Client: My target is an SMI1/KNR4 family protein from Enterobacteriaceae.

Target sequence: MDKLDLINAFKKLNIPENTYSIDEVNNETLCLIMENGKWIVFYSEKGGRTDPEYFDDEESACKAFLYEVQDMLNHL

Starting nanobody: QLQLVESGGGLVQAGGSMRLSCAASRNFHIRVMGWHRQAPGKQRELVAKIVASYPDYADSVKGRFTISRDNTKNTVYLQMNSLKVEDTAVYYCAAYDGRTRESYWGQGTQVTVSS

The two are predicted to dock like this:
């Protein structure tokens, strides 16, 4: 799974675009970015990054991001 | 431990308005907040939730209720307009903490809509 596959999965699943950010950091979203050769998945809140996870490759990062977005949407 | 405190319930005439508030303790990792309700003899049901910045409503309240969130105060609000007798229930605040992967619930506040 690369970023294109991830975006296509979000479209098929009707994931609200304002719950996640790819290649940018929007407040109160789950974020997927690449910095300094590392892929990072985290939640952006109150001007900070919470629960950051680091990945060496795009596939692992995209799979983790898909899981985290779905997890957030499927509670309450 | 995350603590949720509801306020704002009470008695209101049908067609009226009421605002519920729920303050969470100083936990910064709350990704989802919302409201459920339970009428006498019925199962607890989702009313509205806000997932990150995205609000989601039960069909029965769309267009009448508005959920909003103030993350600087760790507070969620439910503005209830055009209230109906069928909206009478105990309203429970809920939160999902992404760090603990746990859901948390308030003690509930009674909303009574009289005809």
């Amino acid at each position: 799974m690369d970023k294109l596959d991830l975006i296509n999965a979000f479209k098929k699943l009707n994931i609200p675009e304002n719950t996640y950010s790819i290649d940018e950091v929007n407040n109160e979203t789950l974020c997927l970015i690449m910095e300094n050769g590392k892929w990072i998945v985290f939640y952006s809140e109150k001007g900070g990054r919470t629960d950051p996870e680091y990945f060496d490759d795009e596939e692992s990062a995209c799979k983790a991001f898909l899981y985290e977005v779905q997890d957030m949407l499927n509670h309450l | 431990q995350l603590q949720l405190v509801e306020s704002g319930g009470g008695l209101v005439q049908a067609g009226g308005s009421m605002r519920l508030s729920c303050a969470a303790s100083r936990n910064f990792h709350i990704r989802v907040m919302g409201w459920h309700r339970q009428a006498p003899g019925k199962q607890r049901e989702l009313v509205a939730k806000i997932v990150a910045s995205y609000p989601d409503y039960a069909d029965s309240v769309k267009g009448r209720f508005t959920i909003s969130r103030d993350n600087t105060k760790n507070t969620v609000y439910l503005q209830m307009n055009s209230l109906k007798v069928e909206d009478t229930a105990v309203y429970y605040c809920a939160a999902y903490d992404g760090r603990t992967r746990e859901s948390y619930w308030g003690q509930g506040t009674q909303v009574t809509v009289s005809s």

Numbering is sequential along each chain. How does the nanobody sit?

Consultant: The structures and outcomes here are computed predictions, plausible but untested by experiment. Nanobody residues Val32, Lys49, Val51 and Tyr96 gather around target Asp71 to Leu76, the end of a helix and its tail. Nanobody Arg31, Arg99 and Arg101 pair with an acidic patch formed by target Asp51, Glu68 and Asp71. CDR1 also reaches target Lys46, while CDR2 meets the target loop around Asn18.

Client: What about p.Lys49Phe + p.Tyr54Thr?

Consultant: Both are in CDR2. Lys49 hydrogen-bonds to the backbone of target Leu73 and His75 and rests against Leu76, while Tyr54 covers target Pro16, Asn18 and Thr19. This design is expected to be a much weaker binder. It has no reliable placement, and the pair alone cannot show which change is responsible.

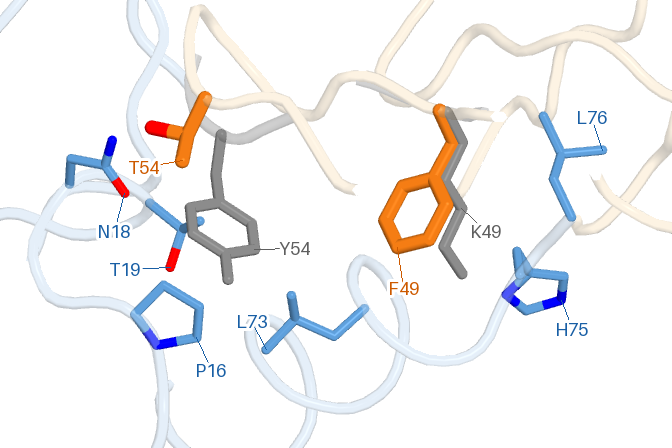
p.Lys49Phe + p.Tyr54Thr overlaid on the earlier pose, with old side chains gray, new ones orange, and target Pro16, Asn18, Thr19, Leu73, His75 and Leu76 blue. Here and below, any dashes link polar atoms that lie close in one sampled model; some don't hold up in repeat predictions, and the text doesn't count them.

Client: And p.Gly34Met + p.Ala94Arg?

Consultant: Gly34 in CDR1 grazes target Leu76, and Ala94 in CDR3 lies against it. Expect a binder of about the same strength, so the start is kept. The nanobody sits differently, with neither new residue in steady contact, perhaps because the larger side chains do not fit the original arrangement.

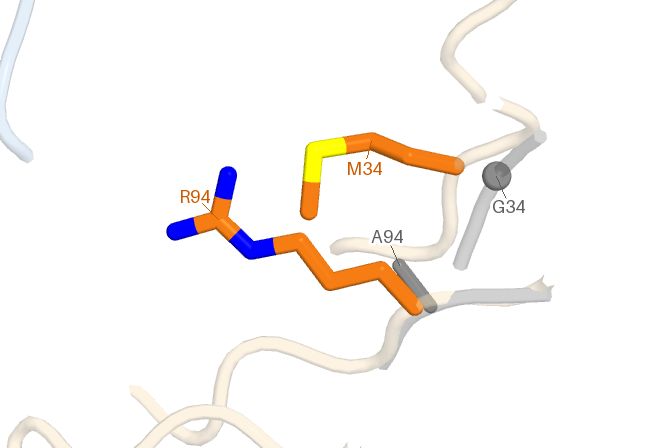
p.Gly34Met + p.Ala94Arg, with the earlier nanobody overlaid on the new pose.

Client: What does p.Arg31His do?

Consultant: Arg31 in CDR1 lies against target Tyr43 and Met72 and forms salt bridges with Asp51 and Glu68. With histidine, a weaker binder is expected. Its position on the target is uncertain, but a shorter, mostly neutral side chain probably cannot bridge both acids.

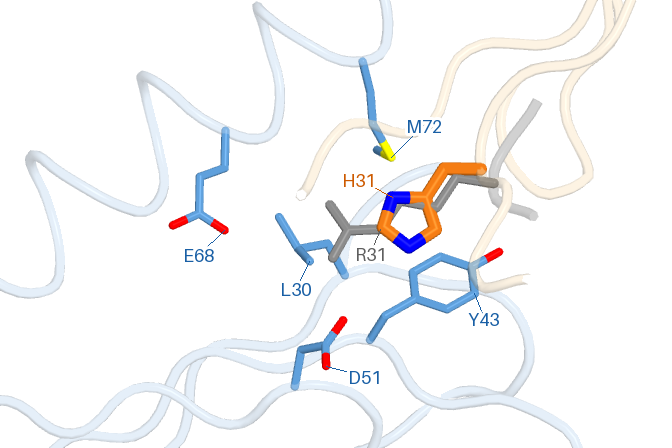
p.Arg31His beside target Tyr43, Asp51, Glu68 and Met72.

Client: How about p.Tyr54Gln?

Consultant: This removes the ring lying on target Pro16, Asn18 and Thr19. The design is expected to bind about as well, and is not carried forward. Glutamine touches all three and adds a hydrogen bond to Asn18, suggesting that the ring is dispensable.

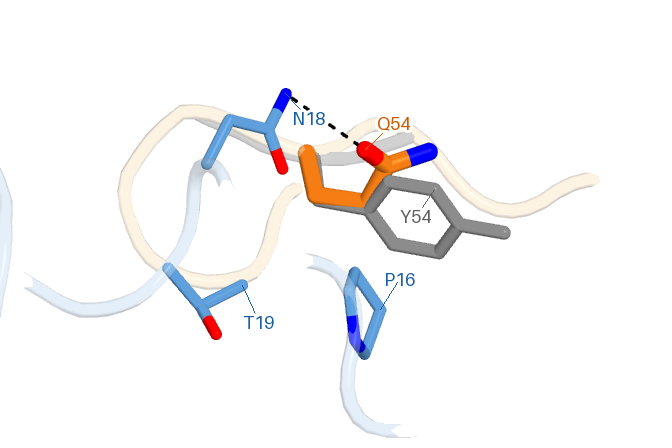
p.Tyr54Gln beside target Pro16, Asn18 and Thr19.

Client: And p.Lys49Phe alone?

Consultant: The lysine bonded to the backbone of target Leu73 and His75 is replaced, with nanobody Tyr54 intact. A much weaker binder is expected, and no dependable pose emerges. This change suffices to explain the first design's result, probably because phenylalanine cannot donate hydrogen bonds to backbone carbonyls.

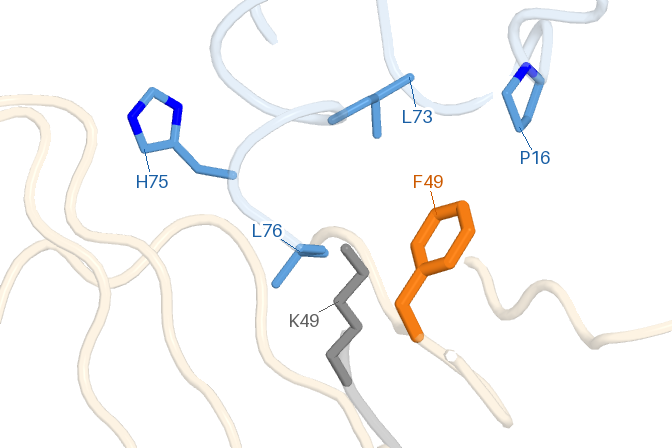
p.Lys49Phe near target Leu73, His75 and Leu76.

Client: What happens with p.Tyr54Arg?

Consultant: Again the tyrosine on target Pro16, Asn18 and Thr19 goes. This design is expected to be a weaker binder. Without a trustworthy pose the cause is unclear, though a long, positive side chain may suit this loop poorly.

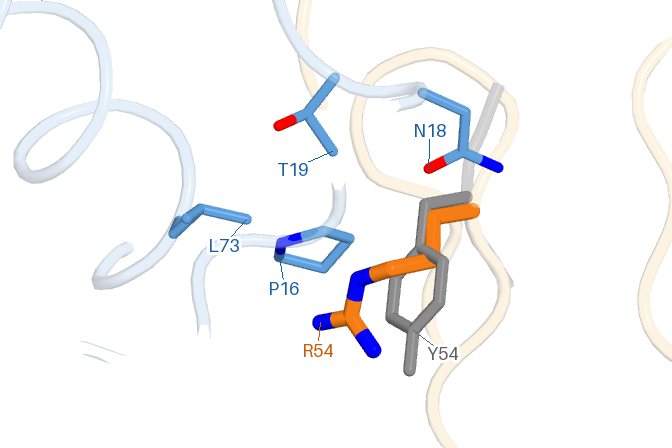
p.Tyr54Arg near target Pro16, Asn18, Thr19 and Leu73.

Client: And p.Arg31Thr?

Consultant: It replaces the arginine bridging target Asp51 and Glu68. The expectation is a much weaker binder, with no settled placement. Threonine lacks the charge and is probably also too short to cover target Tyr43 and Met72, which might explain why it fares worse than histidine.

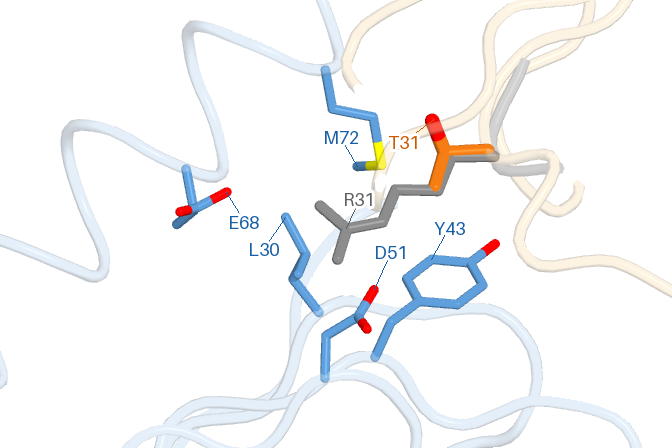
p.Arg31Thr overlaid on the earlier pose, with target Tyr43, Asp51, Glu68 and Met72.

Client: What about p.Phe28Asp?

Consultant: Phe28 in CDR1 leans on target Lys46. This design is expected to be a much stronger binder and becomes the best design so far. Asp28 only brushes target Glu45 and Lys46, but nanobody Asn27 gains a hydrogen bond to that lysine, and framework Lys73 forms a salt bridge with target Glu28. Meanwhile, nanobody Asn71 leaves target Glu28, and nanobody Ala52 leaves target Met72. A small acid may suit the lysine's surroundings better than an oily ring, letting neighbouring residues settle differently.

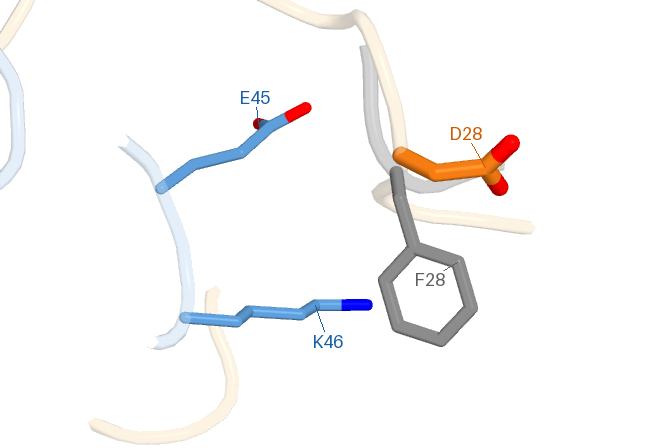
p.Phe28Asp beside target Glu45 and Lys46.

Client: Building on that, what does p.Lys49Tyr do?

Consultant: Lys49 still holds the backbone of target Leu73 and His75. Tyrosine is expected to make a much weaker binder. No convincing pose is found; its hydroxyl can donate a hydrogen bond, but a rigid, neutral ring probably cannot stand in for a flexible, charged amine.

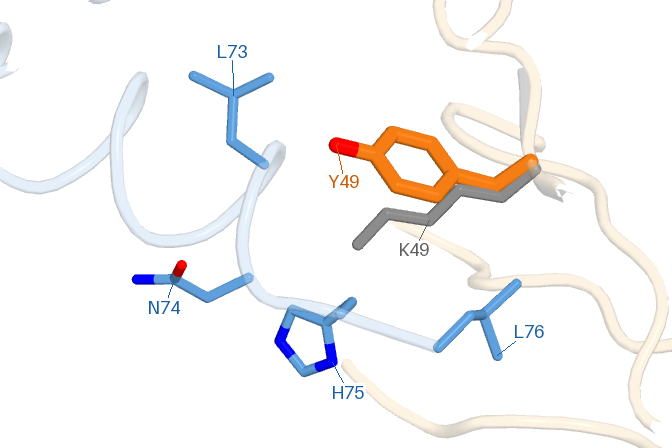
p.Lys49Tyr overlaid on the earlier pose, with target Leu73 to Leu76.

Client: And p.Lys49Leu?

Consultant: Besides making those backbone bonds, the lysine rests on target Leu76. Here too a much weaker binder is expected, with its placement unresolved. Leucine offers only hydrocarbon, so nonpolar contact alone seems insufficient.

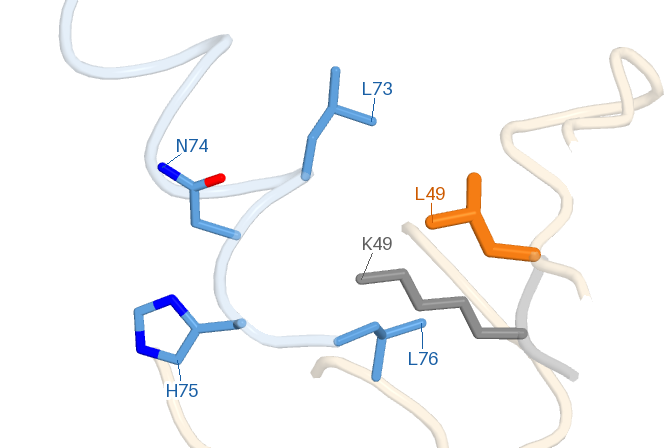
p.Lys49Leu near target Leu73 to Leu76.

Client: How does p.Asp56Leu + p.Ala95Thr fare?

Consultant: Asp56 in CDR2 has no steady contact, and Ala95 in CDR3 skims target Leu76. The pair is expected to give a stronger binder, and both changes join the best design so far. Leu56 just reaches target Leu73, while Thr95 still skims Leu76. Elsewhere, nanobody Ala52 settles against target Thr19 and Met72, and framework Arg69 gains a salt bridge with target Glu28. The benefit may be indirect, and neither change can be credited alone.

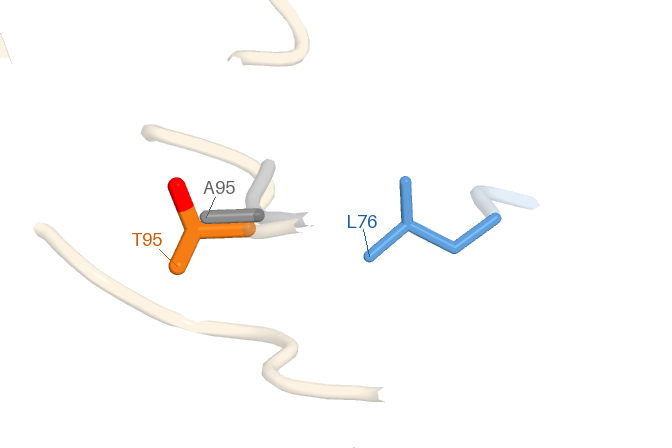
p.Ala95Thr beside target Leu76.

Client: What about p.Asn27Ser?

Consultant: Nanobody Asn27, in CDR1, hydrogen-bonds to target Lys46. An equally strong binder is expected, more or less, and asparagine stays. Serine makes the same bond, which probably explains the tie.

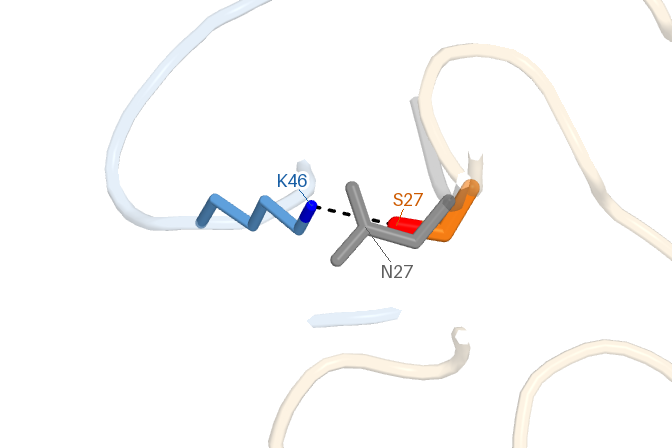
p.Asn27Ser beside target Lys46.

Client: And p.Val32Thr?

Consultant: Val32 in CDR1 nestles against target Met72 and Leu76. The design is expected to be a weaker binder. Threonine keeps the Leu76 contact but trades packing on Met72 for a hydrogen bond to its backbone, and nanobody Tyr96 loses a bond to target His75. The shapes are similar, so the likely cost is putting a hydroxyl in a nonpolar spot.

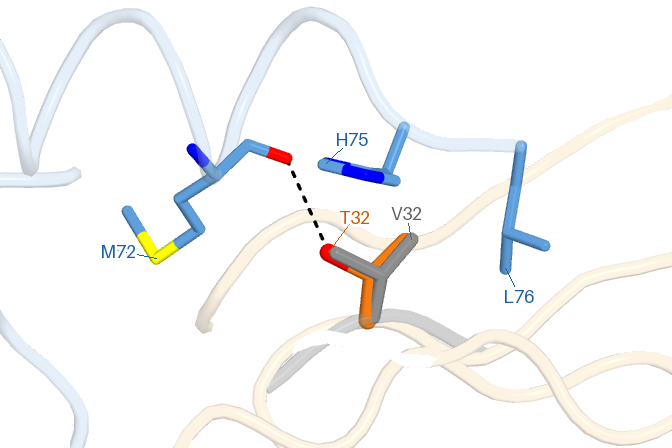
p.Val32Thr beside target Met72, His75 and Leu76.

Client: What of p.Asp28Asn + p.Lys49Arg?

Consultant: Asp28 now lightly touches target Glu45, and Lys49 grips the target's tail. Together the changes are expected to yield a weaker binder. Asn28 rests on target Glu45, and Arg49 keeps the lysine's contacts. Other contacts reshuffle, with nanobody Ala52 leaving target Thr19 and framework Arg69 losing its bridge to target Glu28. The lost negative charge, the bulkier arginine or both could be responsible.

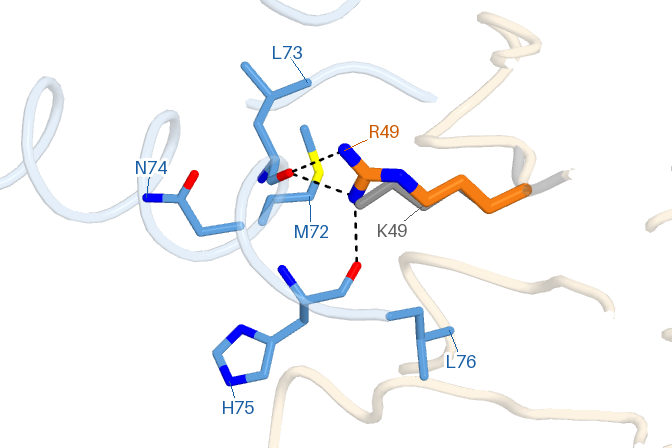
p.Lys49Arg beside target Met72 to Leu76.

Client: And p.Tyr54Ala?

Consultant: Tyr54 still covers target Pro16, Asn18 and Thr19. With alanine the design is expected to be a stronger binder, making it the best design so far. Ala54 touches only Pro16, but nanobody Val51 reaches target Thr19, and nanobody Ser53 gains hydrogen bonds to target Asn18, one of them backbone to backbone. Nanobody Tyr96 loses its bond to target His75. A small side chain probably lets CDR2 draw closer than tyrosine, glutamine or arginine allows.

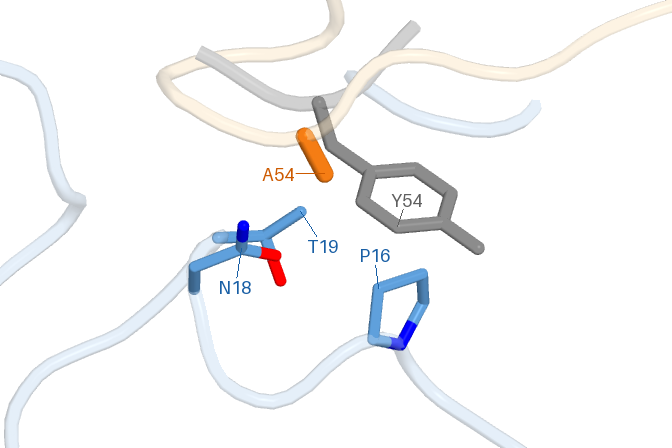
p.Tyr54Ala beside target Pro16, Asn18 and Thr19.

Client: What does p.His29Glu + p.Arg31Met do?

Consultant: His29 in CDR1 touches target Thr50, hydrogen-bonds to Asp51 and has a backbone hydrogen bond with Glu45. Arg31 bridges target Asp51 and Glu68. A much weaker binder is expected. Met31 still lies on target Tyr43 and Met72 but forms no salt bridges, while Glu29 puts negative charge near target Glu45 and Asp51. Lost attraction and added repulsion plausibly both contribute.

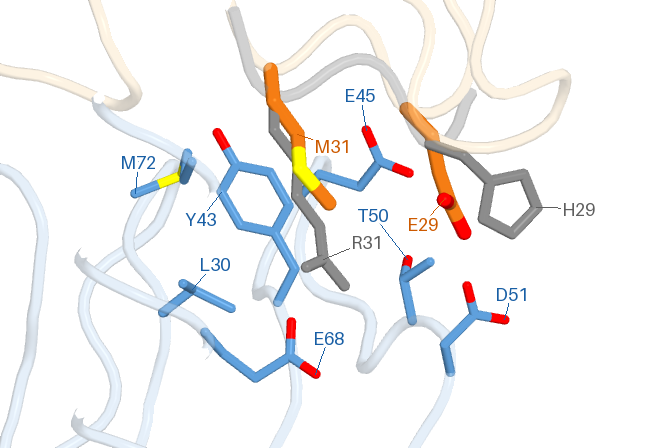
p.His29Glu + p.Arg31Met among target Tyr43, Glu45, Thr50, Asp51, Glu68 and Met72.

Client: And p.His29Lys?

Consultant: It replaces the histidine contacting target Glu45, Thr50 and Asp51. This is expected to be a weaker binder. Lysine forms a salt bridge with Asp51 but gives up the other two contacts, so fit seems to matter more here than opposite charge.

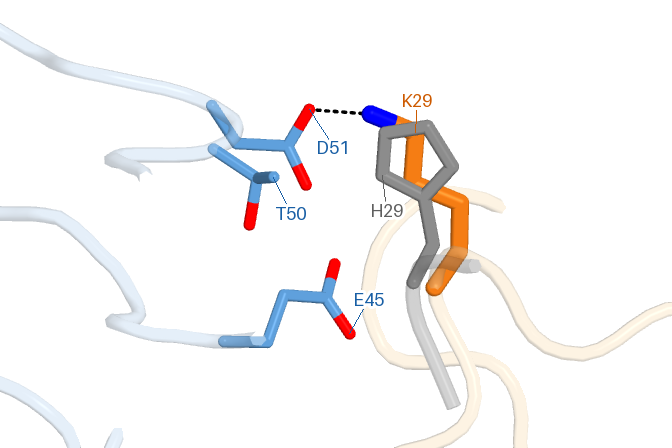
p.His29Lys beside target Glu45, Thr50 and Asp51.

Client: How about p.Arg31Val + p.Ser53Asn?

Consultant: Arg31 pairs with target Asp51 and Glu68, while Ser53 in CDR2 bonds backbone to backbone with target Asn18 and Glu28. The result is expected to be a much weaker binder. Asn53 keeps those bonds and adds one to the backbone of target Asn27. Val31 touches target Tyr43 and Met72 without the salt bridges, and nanobody His29 loses its bond to target Asp51. The earlier single changes make losing arginine the likelier cause, though Asn53 is never assessed alone.

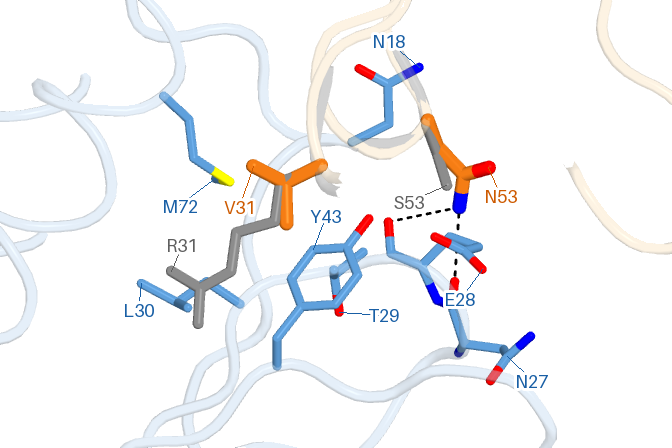
p.Arg31Val + p.Ser53Asn among target Asn18, Asn27, Glu28, Tyr43 and Met72.

Client: And p.Asn27Trp?

Consultant: This removes the nanobody asparagine bonded to target Lys46. The design is expected to be a comparable binder and is not adopted. Tryptophan only grazes target Glu45 and Lys46. Framework Lys73 loses its salt bridges, while framework Arg69 and Asn71 gain contacts with target Glu28, which may compensate.

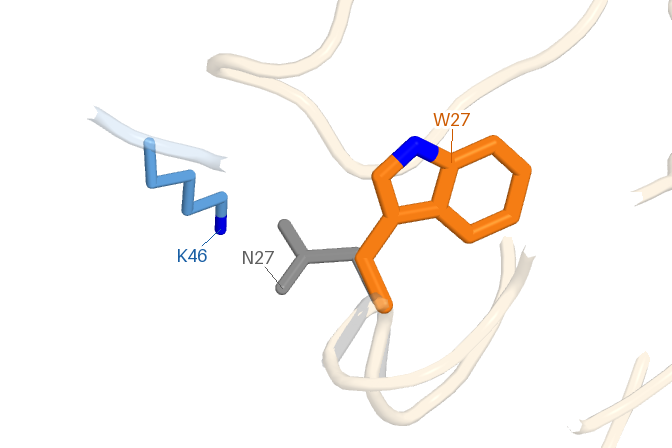
p.Asn27Trp beside target Lys46.

Client: Which design is best overall?

Consultant: The one carrying p.Phe28Asp + p.Tyr54Ala + p.Asp56Leu + p.Ala95Thr. It is expected to be a much stronger binder than the start, and its interface is modelled with confidence.

Final sequence: QLQLVESGGGLVQAGGSMRLSCAASRNDHIRVMGWHRQAPGKQRELVAKIVASAPLYADSVKGRFTISRDNTKNTVYLQMNSLKVEDTAVYYCATYDGRTRESYWGQGTQVTVSS

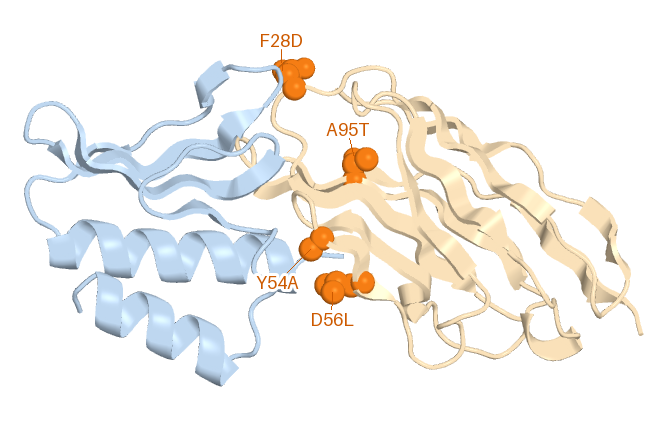
The whole final complex, with the target pale blue, the nanobody pale orange and side chains that differ from the start as orange spheres.

Client: So what does this target want from a binder?

Consultant: The predictions favor two positive anchors on the nanobody: Lys49, bonding to the backbone of target Leu73 and His75, and Arg31, lying across target Tyr43 and Met72 to reach Asp51 and Glu68. Around them, they favor nonpolar Val32 against target Met72 and Leu76, and His29 beside target Thr50 and Asp51. In CDR3, Tyr96, Arg99 and Arg101 also meet the acidic patch, though no design varies them.

They also favor aspartate over phenylalanine at nanobody position 28, a small residue at 54 so that the CDR2 backbone can meet target Asn18, and Leu56 with Thr95 as a pair. Nanobody position 27 appears tolerant. They disfavor aromatic or oily residues at 49, losing arginine at 31, threonine at 32, arginine at 54, and lysine or probably an acid at 29.